# Exploring substitutions in a nanobody against a bacterial nucleotidyl transferase domain

The starting design is a nanobody (VHH) modelled against a helix and the adjoining loop of a bacterial polymerase nucleotidyl transferase domain-containing protein.

Target: MLTPEERTSLDLIRAELEALLAPRRPRLILFGSKARNEETPDSDTDVAIIVPGLDRTLRQKIIEIIVRIEVERVTPLSTLILDAEEFERLKRRERRLALDIEREGIPL

Starting nanobody: EVQLVESGGGLVQPGRSLTLSCAASGFIFLINIFGWYRQAPGKQRELVAAIKNDNTMLADSVKGRFTISRDNAKNSIYLQMNSLRPEDTALYYCAAIEKGTRKMYWGQGTQVTVSS

In silico complex, binder last:
């Protein structure tokens, strides 16, 4: 379950990523204990960010956006940034993390 | 309970470099993001740089001139400031964000003055 503060931060991240990536669109997916309704007060907020055409330069720009918003709004997140084709490959190879995101994840 | 102590500030000429240090102590394992803020006279405090694990963020005004790093063995965070400008004159604060509680910790600040 996301707090209102975390929801706002994720909405801001989405908006800035959409502007950065246009016309490509990111997928933001909540996963982990908060997606399973199993969180404790100390649980991470795990968010997968699936990006078409992710390269090193774009990854750094995305990281900077995320960290800035996390710090400015004091809403630390646990983000995992993946290339869209790599994510599909991990799913085809039945890697546990990718399958958990696909099966349990809540699109944001 | 986290304490942050900054050092390394001073008076320098434009174009020179300084390294600021922030020594962290206390329950440091609760901290997942460290940052540097600055506040010039008459202005609002602004975020300059942040570090989360190996990921760094630098404000646009300092990109290409400043870097942030962390030495876990010394529990220290550094701001390397190159090509300093008069506009960088400010009181620089180290900050830390505690994960679960969202509590922020602040140092007392170190003055950086860039003047001819």

Numbering runs sequentially along each chain, not by an antibody scheme, and residues belong to the nanobody unless marked as the target's.

I33 in CDR1, I97 in CDR3 and framework residues Y37 and L47 gather around target V71. In CDR2, M57 lies along the helix, while K52 forms a salt bridge with target E70 and a hydrogen bond to the backbone of target L77. K63, K99 and R102 pair with target E64, D44 and E5, respectively. All structures and outcomes here come from computation, not from experiment.

## 1. N55L

N55L performs about as well in silico as the starting design, which remains the template, the best design so far. Asparagine and leucine both rest against target I63, so extra hydrophobicity at this CDR2 position seems to add little.

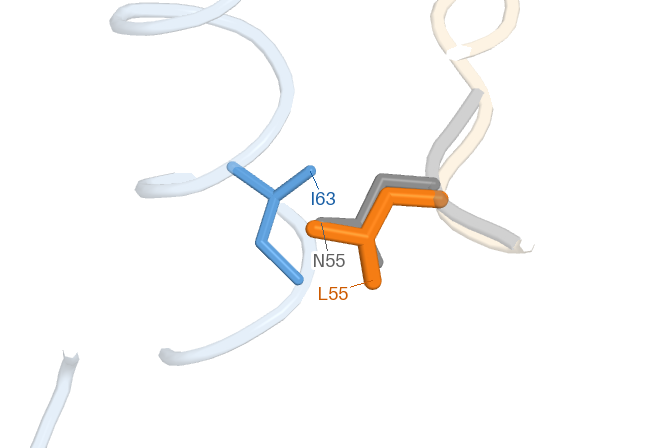
N55L beside target I63, with the old side chain in gray, the new one in orange and the target in blue. The close-ups each come from a single predicted structure, whose polar contacts are dashed; a bond that most other predictions lack is treated as absent in the text.

## 2. I33K

I33K is predicted to diminish binding sharply. Isoleucine touches target E70 and V71, whereas lysine keeps only the latter, and I97 loses target P76. No salt bridge forms with target E70, so the charge probably sits uncompensated in a nonpolar cluster.

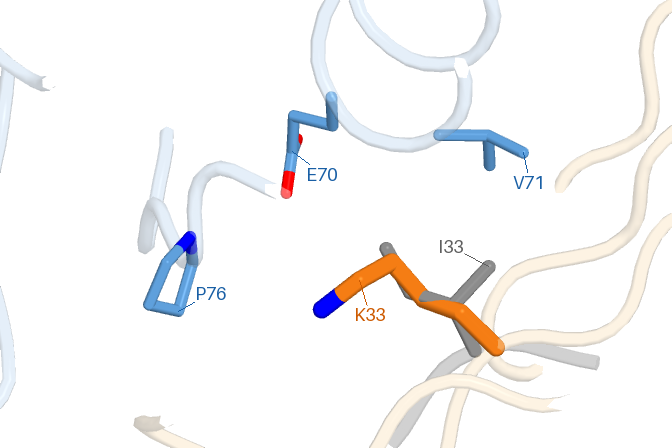
I33K with target E70, V71 and P76.

## 3. N55P

The N55P design underperforms in silico. Proline still meets target I63, but K52 no longer lies against target E70. Proline's constrained backbone may distort CDR2.

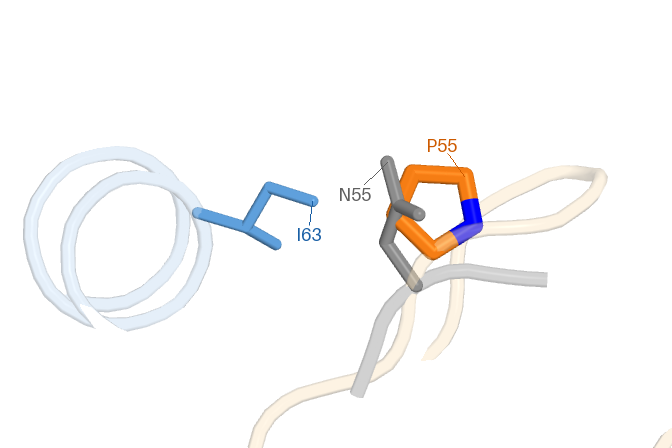
N55P next to target I63.

## 4. I97E

Predicted binding diminishes with I97E. Glutamate keeps target V74 and P76 but gives up target V71 and brings a negative charge near target E70. N32 gains a hydrogen bond to that residue, while R102 loses its salt bridge. Repulsion and poorer nonpolar contact are the likely costs.

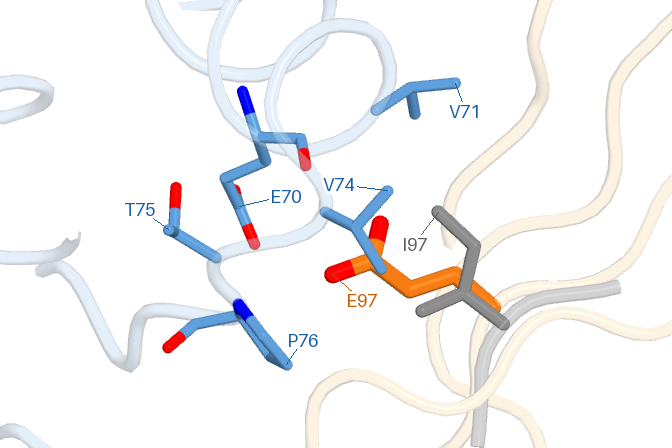
I97E among target E70, V71, V74 and P76.

## 5. I33Y

I33Y underperforms the template in silico. Tyrosine touches target V71 and hydrogen-bonds to the backbone of target E70, but M57 loses target V67, I97 loses target V71, and the K63 salt bridge breaks. The larger ring may shift how the nanobody sits.

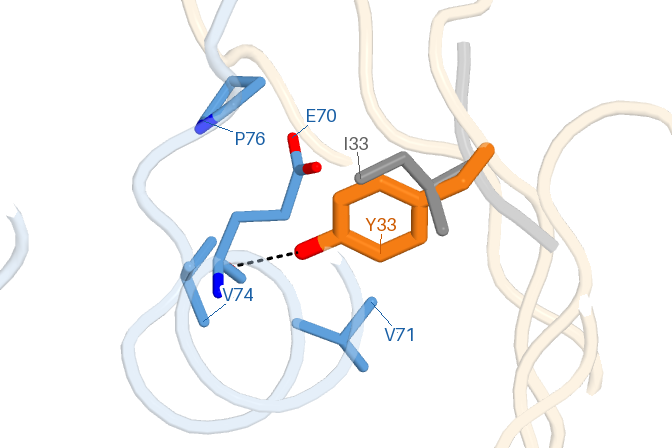
I33Y with target E70, V71, V74 and P76.

## 6. M104K

M104K is predicted to boost binding and enters the template. Methionine at this CDR3 position only grazes target V74. Lysine settles against it and hydrogen-bonds to the backbone of target V71, while L47 gains target R68. Carbonyls at the end of a helix often lack partners, which may explain why an amine suits this spot.

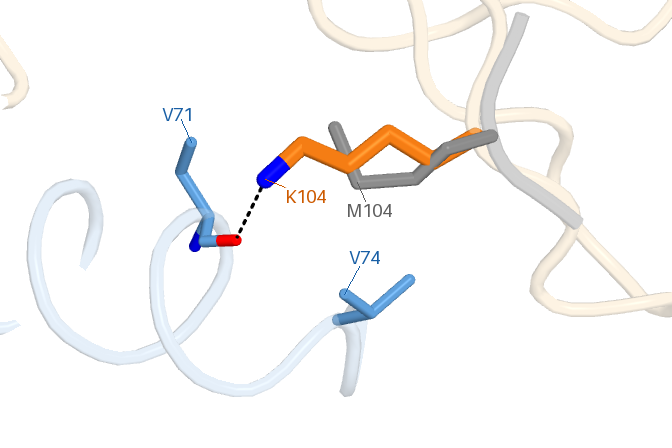
M104K beside target V71 and V74.

## 7. K52V/R102F

K52V/R102F underperforms badly in silico. The nanobody cannot be placed reliably, so its new contacts are unknown. Valine cannot reproduce the polar bonds of K52 to target E70 and L77, and phenylalanine replaces an arginine now resting on target V74 and P76. Either substitution, or both, could be responsible.

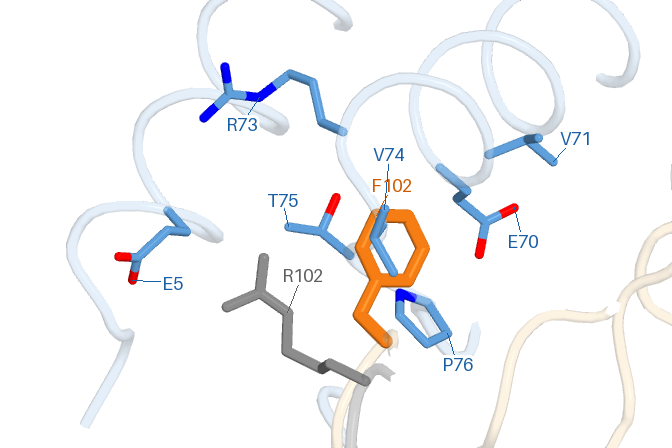
R102F laid onto the earlier design's pose, near target E5, R73, V74 and P76.

## 8. I33V/N55Y

Together, I33V/N55Y greatly diminish predicted binding. In the template, I33 spans target E70, V71 and P76, but valine reaches only target V71. Y55 keeps target I63, N32 gains target P76, and L47 loses target R68. An underfilled position 33 is a plausible cause, though the tyrosine may contribute.

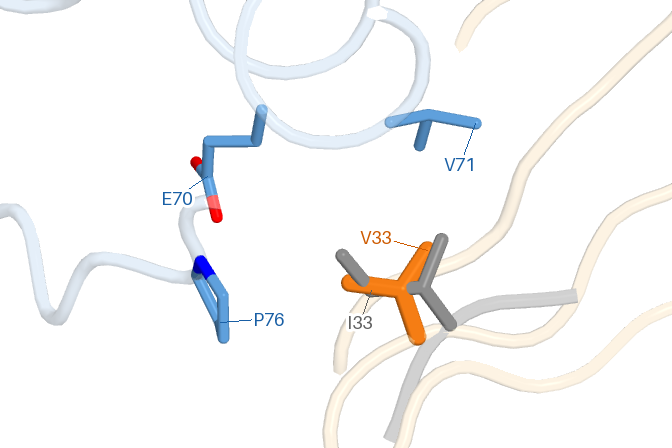
I33V with target E70, V71 and P76.

## 9. R102K

R102K leaves predicted binding essentially unchanged and is not kept. Lysine stays on target P76 and trades contact with target V74 for a salt bridge to target E6, apparently an even exchange.

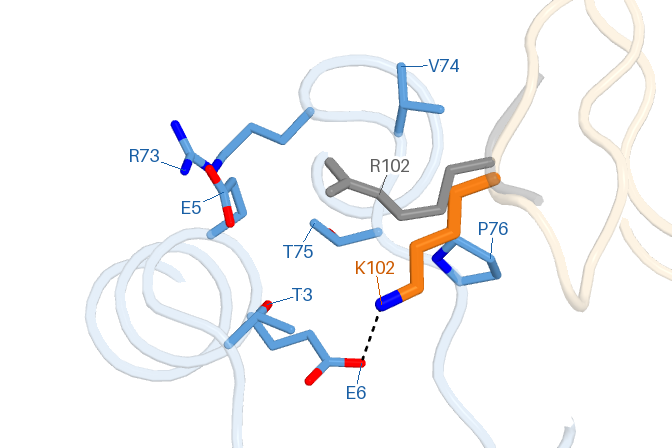
R102K near target E5, E6, V74 and P76.

## 10. M57V

With M57V, the design underperforms by a wide margin in silico. Methionine stretches across target E64, V67 and R68, and valine falls short of the last. L47 also loses target R68, and K99 its salt bridge to target D44. New loop contacts from N32 and R102 do not compensate, suggesting that reach along the helix matters.

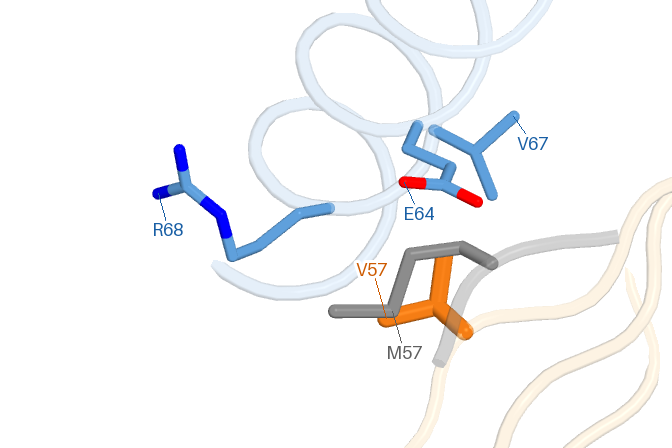
M57V against target E64, V67 and R68.

## 11. R102Y

R102Y is predicted to diminish binding. Tyrosine retains target V74 and P76 and adds a hydrogen bond to target E6, so the contacts alone do not explain the decline. Since lysine is tolerated, positive charge near target E5 and E6 may be what counts.

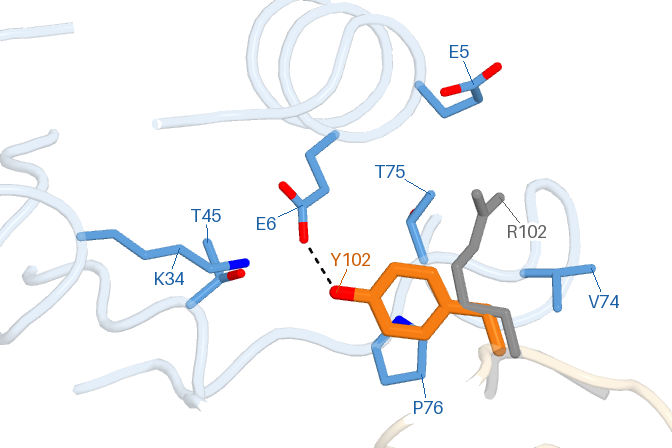
R102Y near target E5, E6, V74 and P76.

## 12. L30R/N55D

L30R/N55D outperforms the template in silico, and both substitutions are carried forward. L30 in CDR1 has no consistent partner, whereas arginine forms a salt bridge with target D42. D55 touches target I63 as asparagine does. This design alone cannot divide the credit.

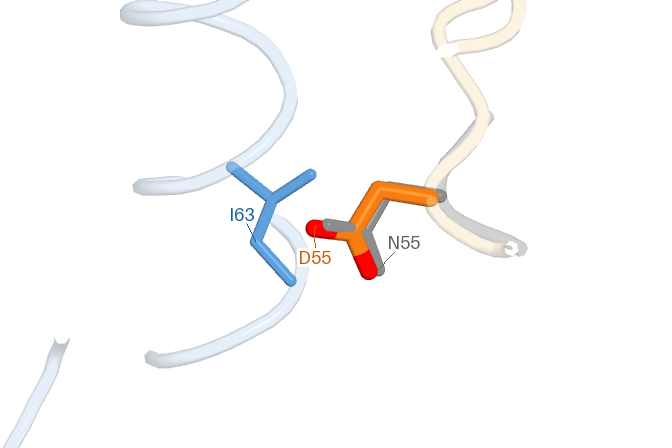
N55D beside target I63.

## 13. K52Y

Predicted binding falls steeply with K52Y, and no dependable model of the complex emerges. Tyrosine cannot form lysine's salt bridge with target E70 and may also forfeit the bond to the backbone of target L77. Losing K52 could therefore be enough to explain design 7.

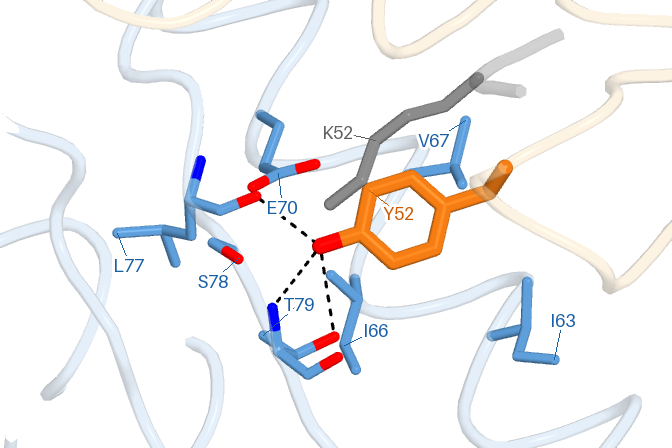
K52Y with target V67, E70, L77 and T79.

## 14. I97W

I97W roughly ties with the template in silico and is set aside. Tryptophan keeps target V71, V74 and P76 and adds a hydrogen bond to the backbone of the first. N32, K52 and D55 gain polar links to target L77, T79 and R59, respectively. However, Y37 and L47 lose their hold on the helix, which seems to cancel the gains.

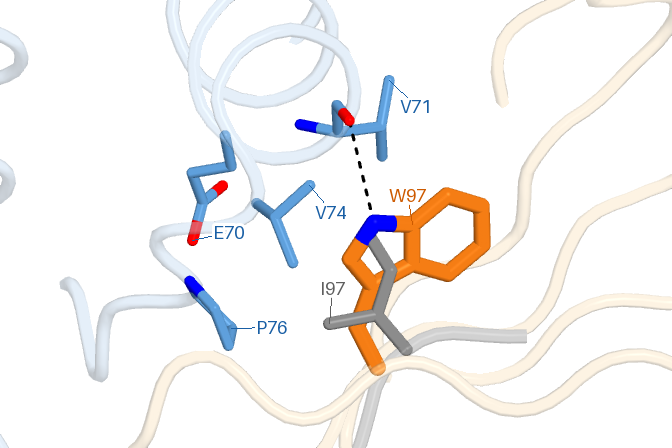
I97W among target E70, V71, V74 and P76.

## 15. R30T

R30T makes little difference to predicted binding, and the template keeps R30. Threonine loses the salt bridge to target D42 at no evident cost. This hints that N55D matters more in design 12, although its contact with target I63 does not show why.

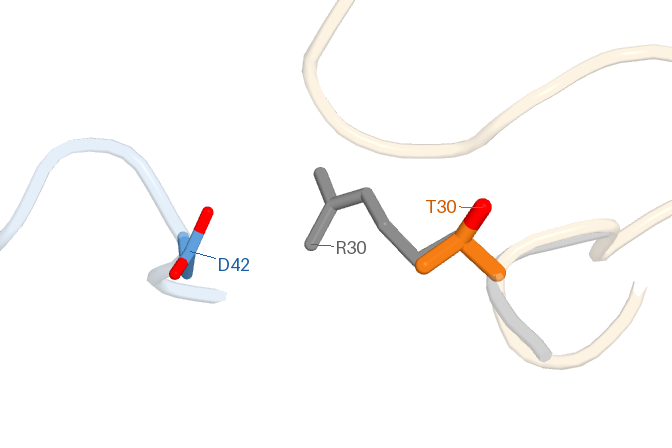
R30T with target D42.

## 16. I97V

The I97V design outperforms the template in silico and replaces it. Valine touches target V71, V74 and P76 just as isoleucine does, while R102 loses target V74. The contacts offer no clear explanation, though the smaller side chain may fit with less strain.

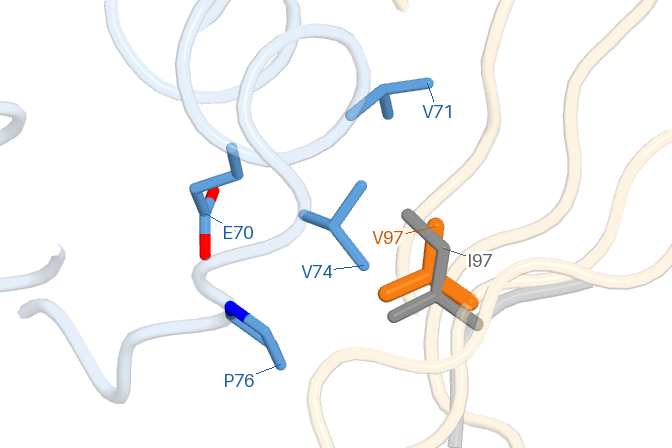
I97V among target E70, V71, V74 and P76.

## 17. L58Y/R102K

L58Y/R102K is about neutral in silico and is not adopted. Either side chain at CDR2 position 58 merely brushes target E64. At 102, lysine swaps arginine's contacts with target E5 and R73 for target P76 and a salt bridge to target E6, but approaches the like charge of target K34. I33 loses target P76 and V97 loses target V74, so gains and losses may balance.

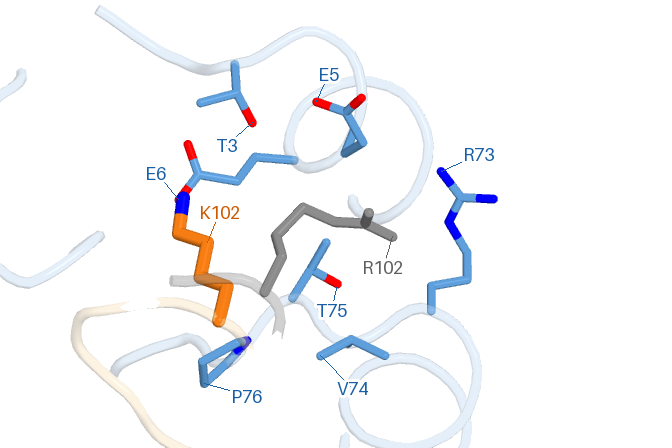
R102K near target E5, E6, R73 and P76.

## 18. M57W/V97I

M57W/V97I is predicted to diminish binding severely. Both positions keep their partners, yet Y37 loses target V71, L47 loses target R68, and the T56 backbone loses a hydrogen bond to target Q60. Undoing I97V probably explains part of the drop, and the bulky tryptophan may wedge its neighbors off the helix.

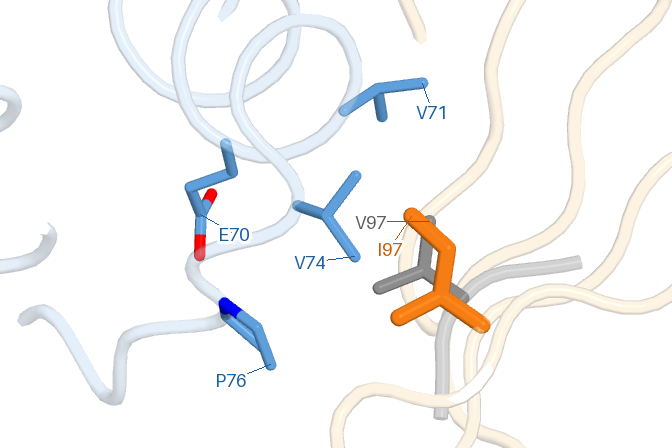
V97I with target E70, V71, V74 and P76.

## 19. L58W

L58W underperforms in silico. Leucine skims target E64, and tryptophan adds only a glancing touch on target Q60, while V97 loses target V74. The ring may disturb the fit without earning a firm contact of its own.

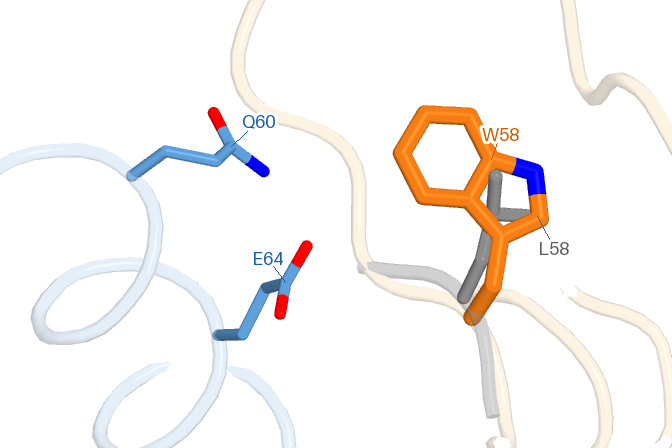
L58W beside target Q60 and E64.

## What this target wants from a binder

The best design is design 16, which carries L30R/N55D/I97V/M104K. It far outperforms the starting design in silico, and its interface is predicted with confidence.

Final nanobody: EVQLVESGGGLVQPGRSLTLSCAASGFIFRINIFGWYRQAPGKQRELVAAIKNDDTMLADSVKGRFTISRDNAKNSIYLQMNSLRPEDTALYYCAAVEKGTRKKYWGQGTQVTVSS

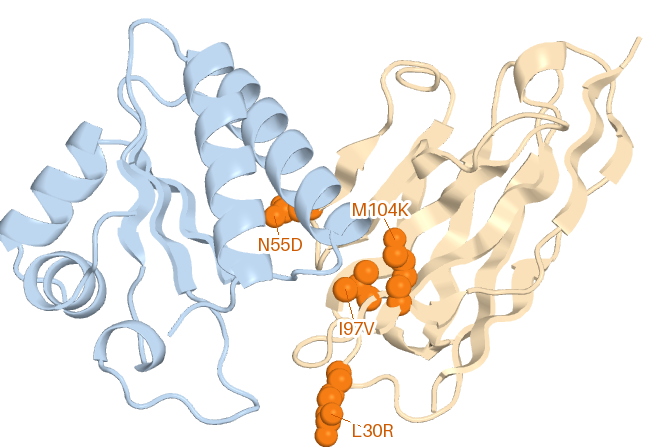
The final complex, with the target in pale blue, the nanobody in pale orange and the substituted side chains as orange spheres.

The predictions favor a closely fitted nonpolar cluster around target V71, V74 and P76, built from I33, Y37, L47 and V97, with a long, flexible methionine at 57 lying along the helix. Isoleucine is the best residue tried at 33. Valine leads at 97, where even tryptophan matches isoleucine.

Around this cluster, they favor lysine at 52 for target E70 and the target L77 backbone, lysine at 104 for the target V71 backbone, and either arginine or lysine at 102. Aspartate at 55 is probably helpful, whereas the R30 salt bridge appears dispensable. K63 and K99 keep their modelled salt bridges but remain untested.

The predictions argue against replacing K52, placing charge or bulk at 33, putting an acid at 97 and shortening M57. They also disfavor proline at 55, tyrosine at 102, and tryptophan at 58 and possibly 57. A new contact is best weighed against what the rest of the interface gives up for it.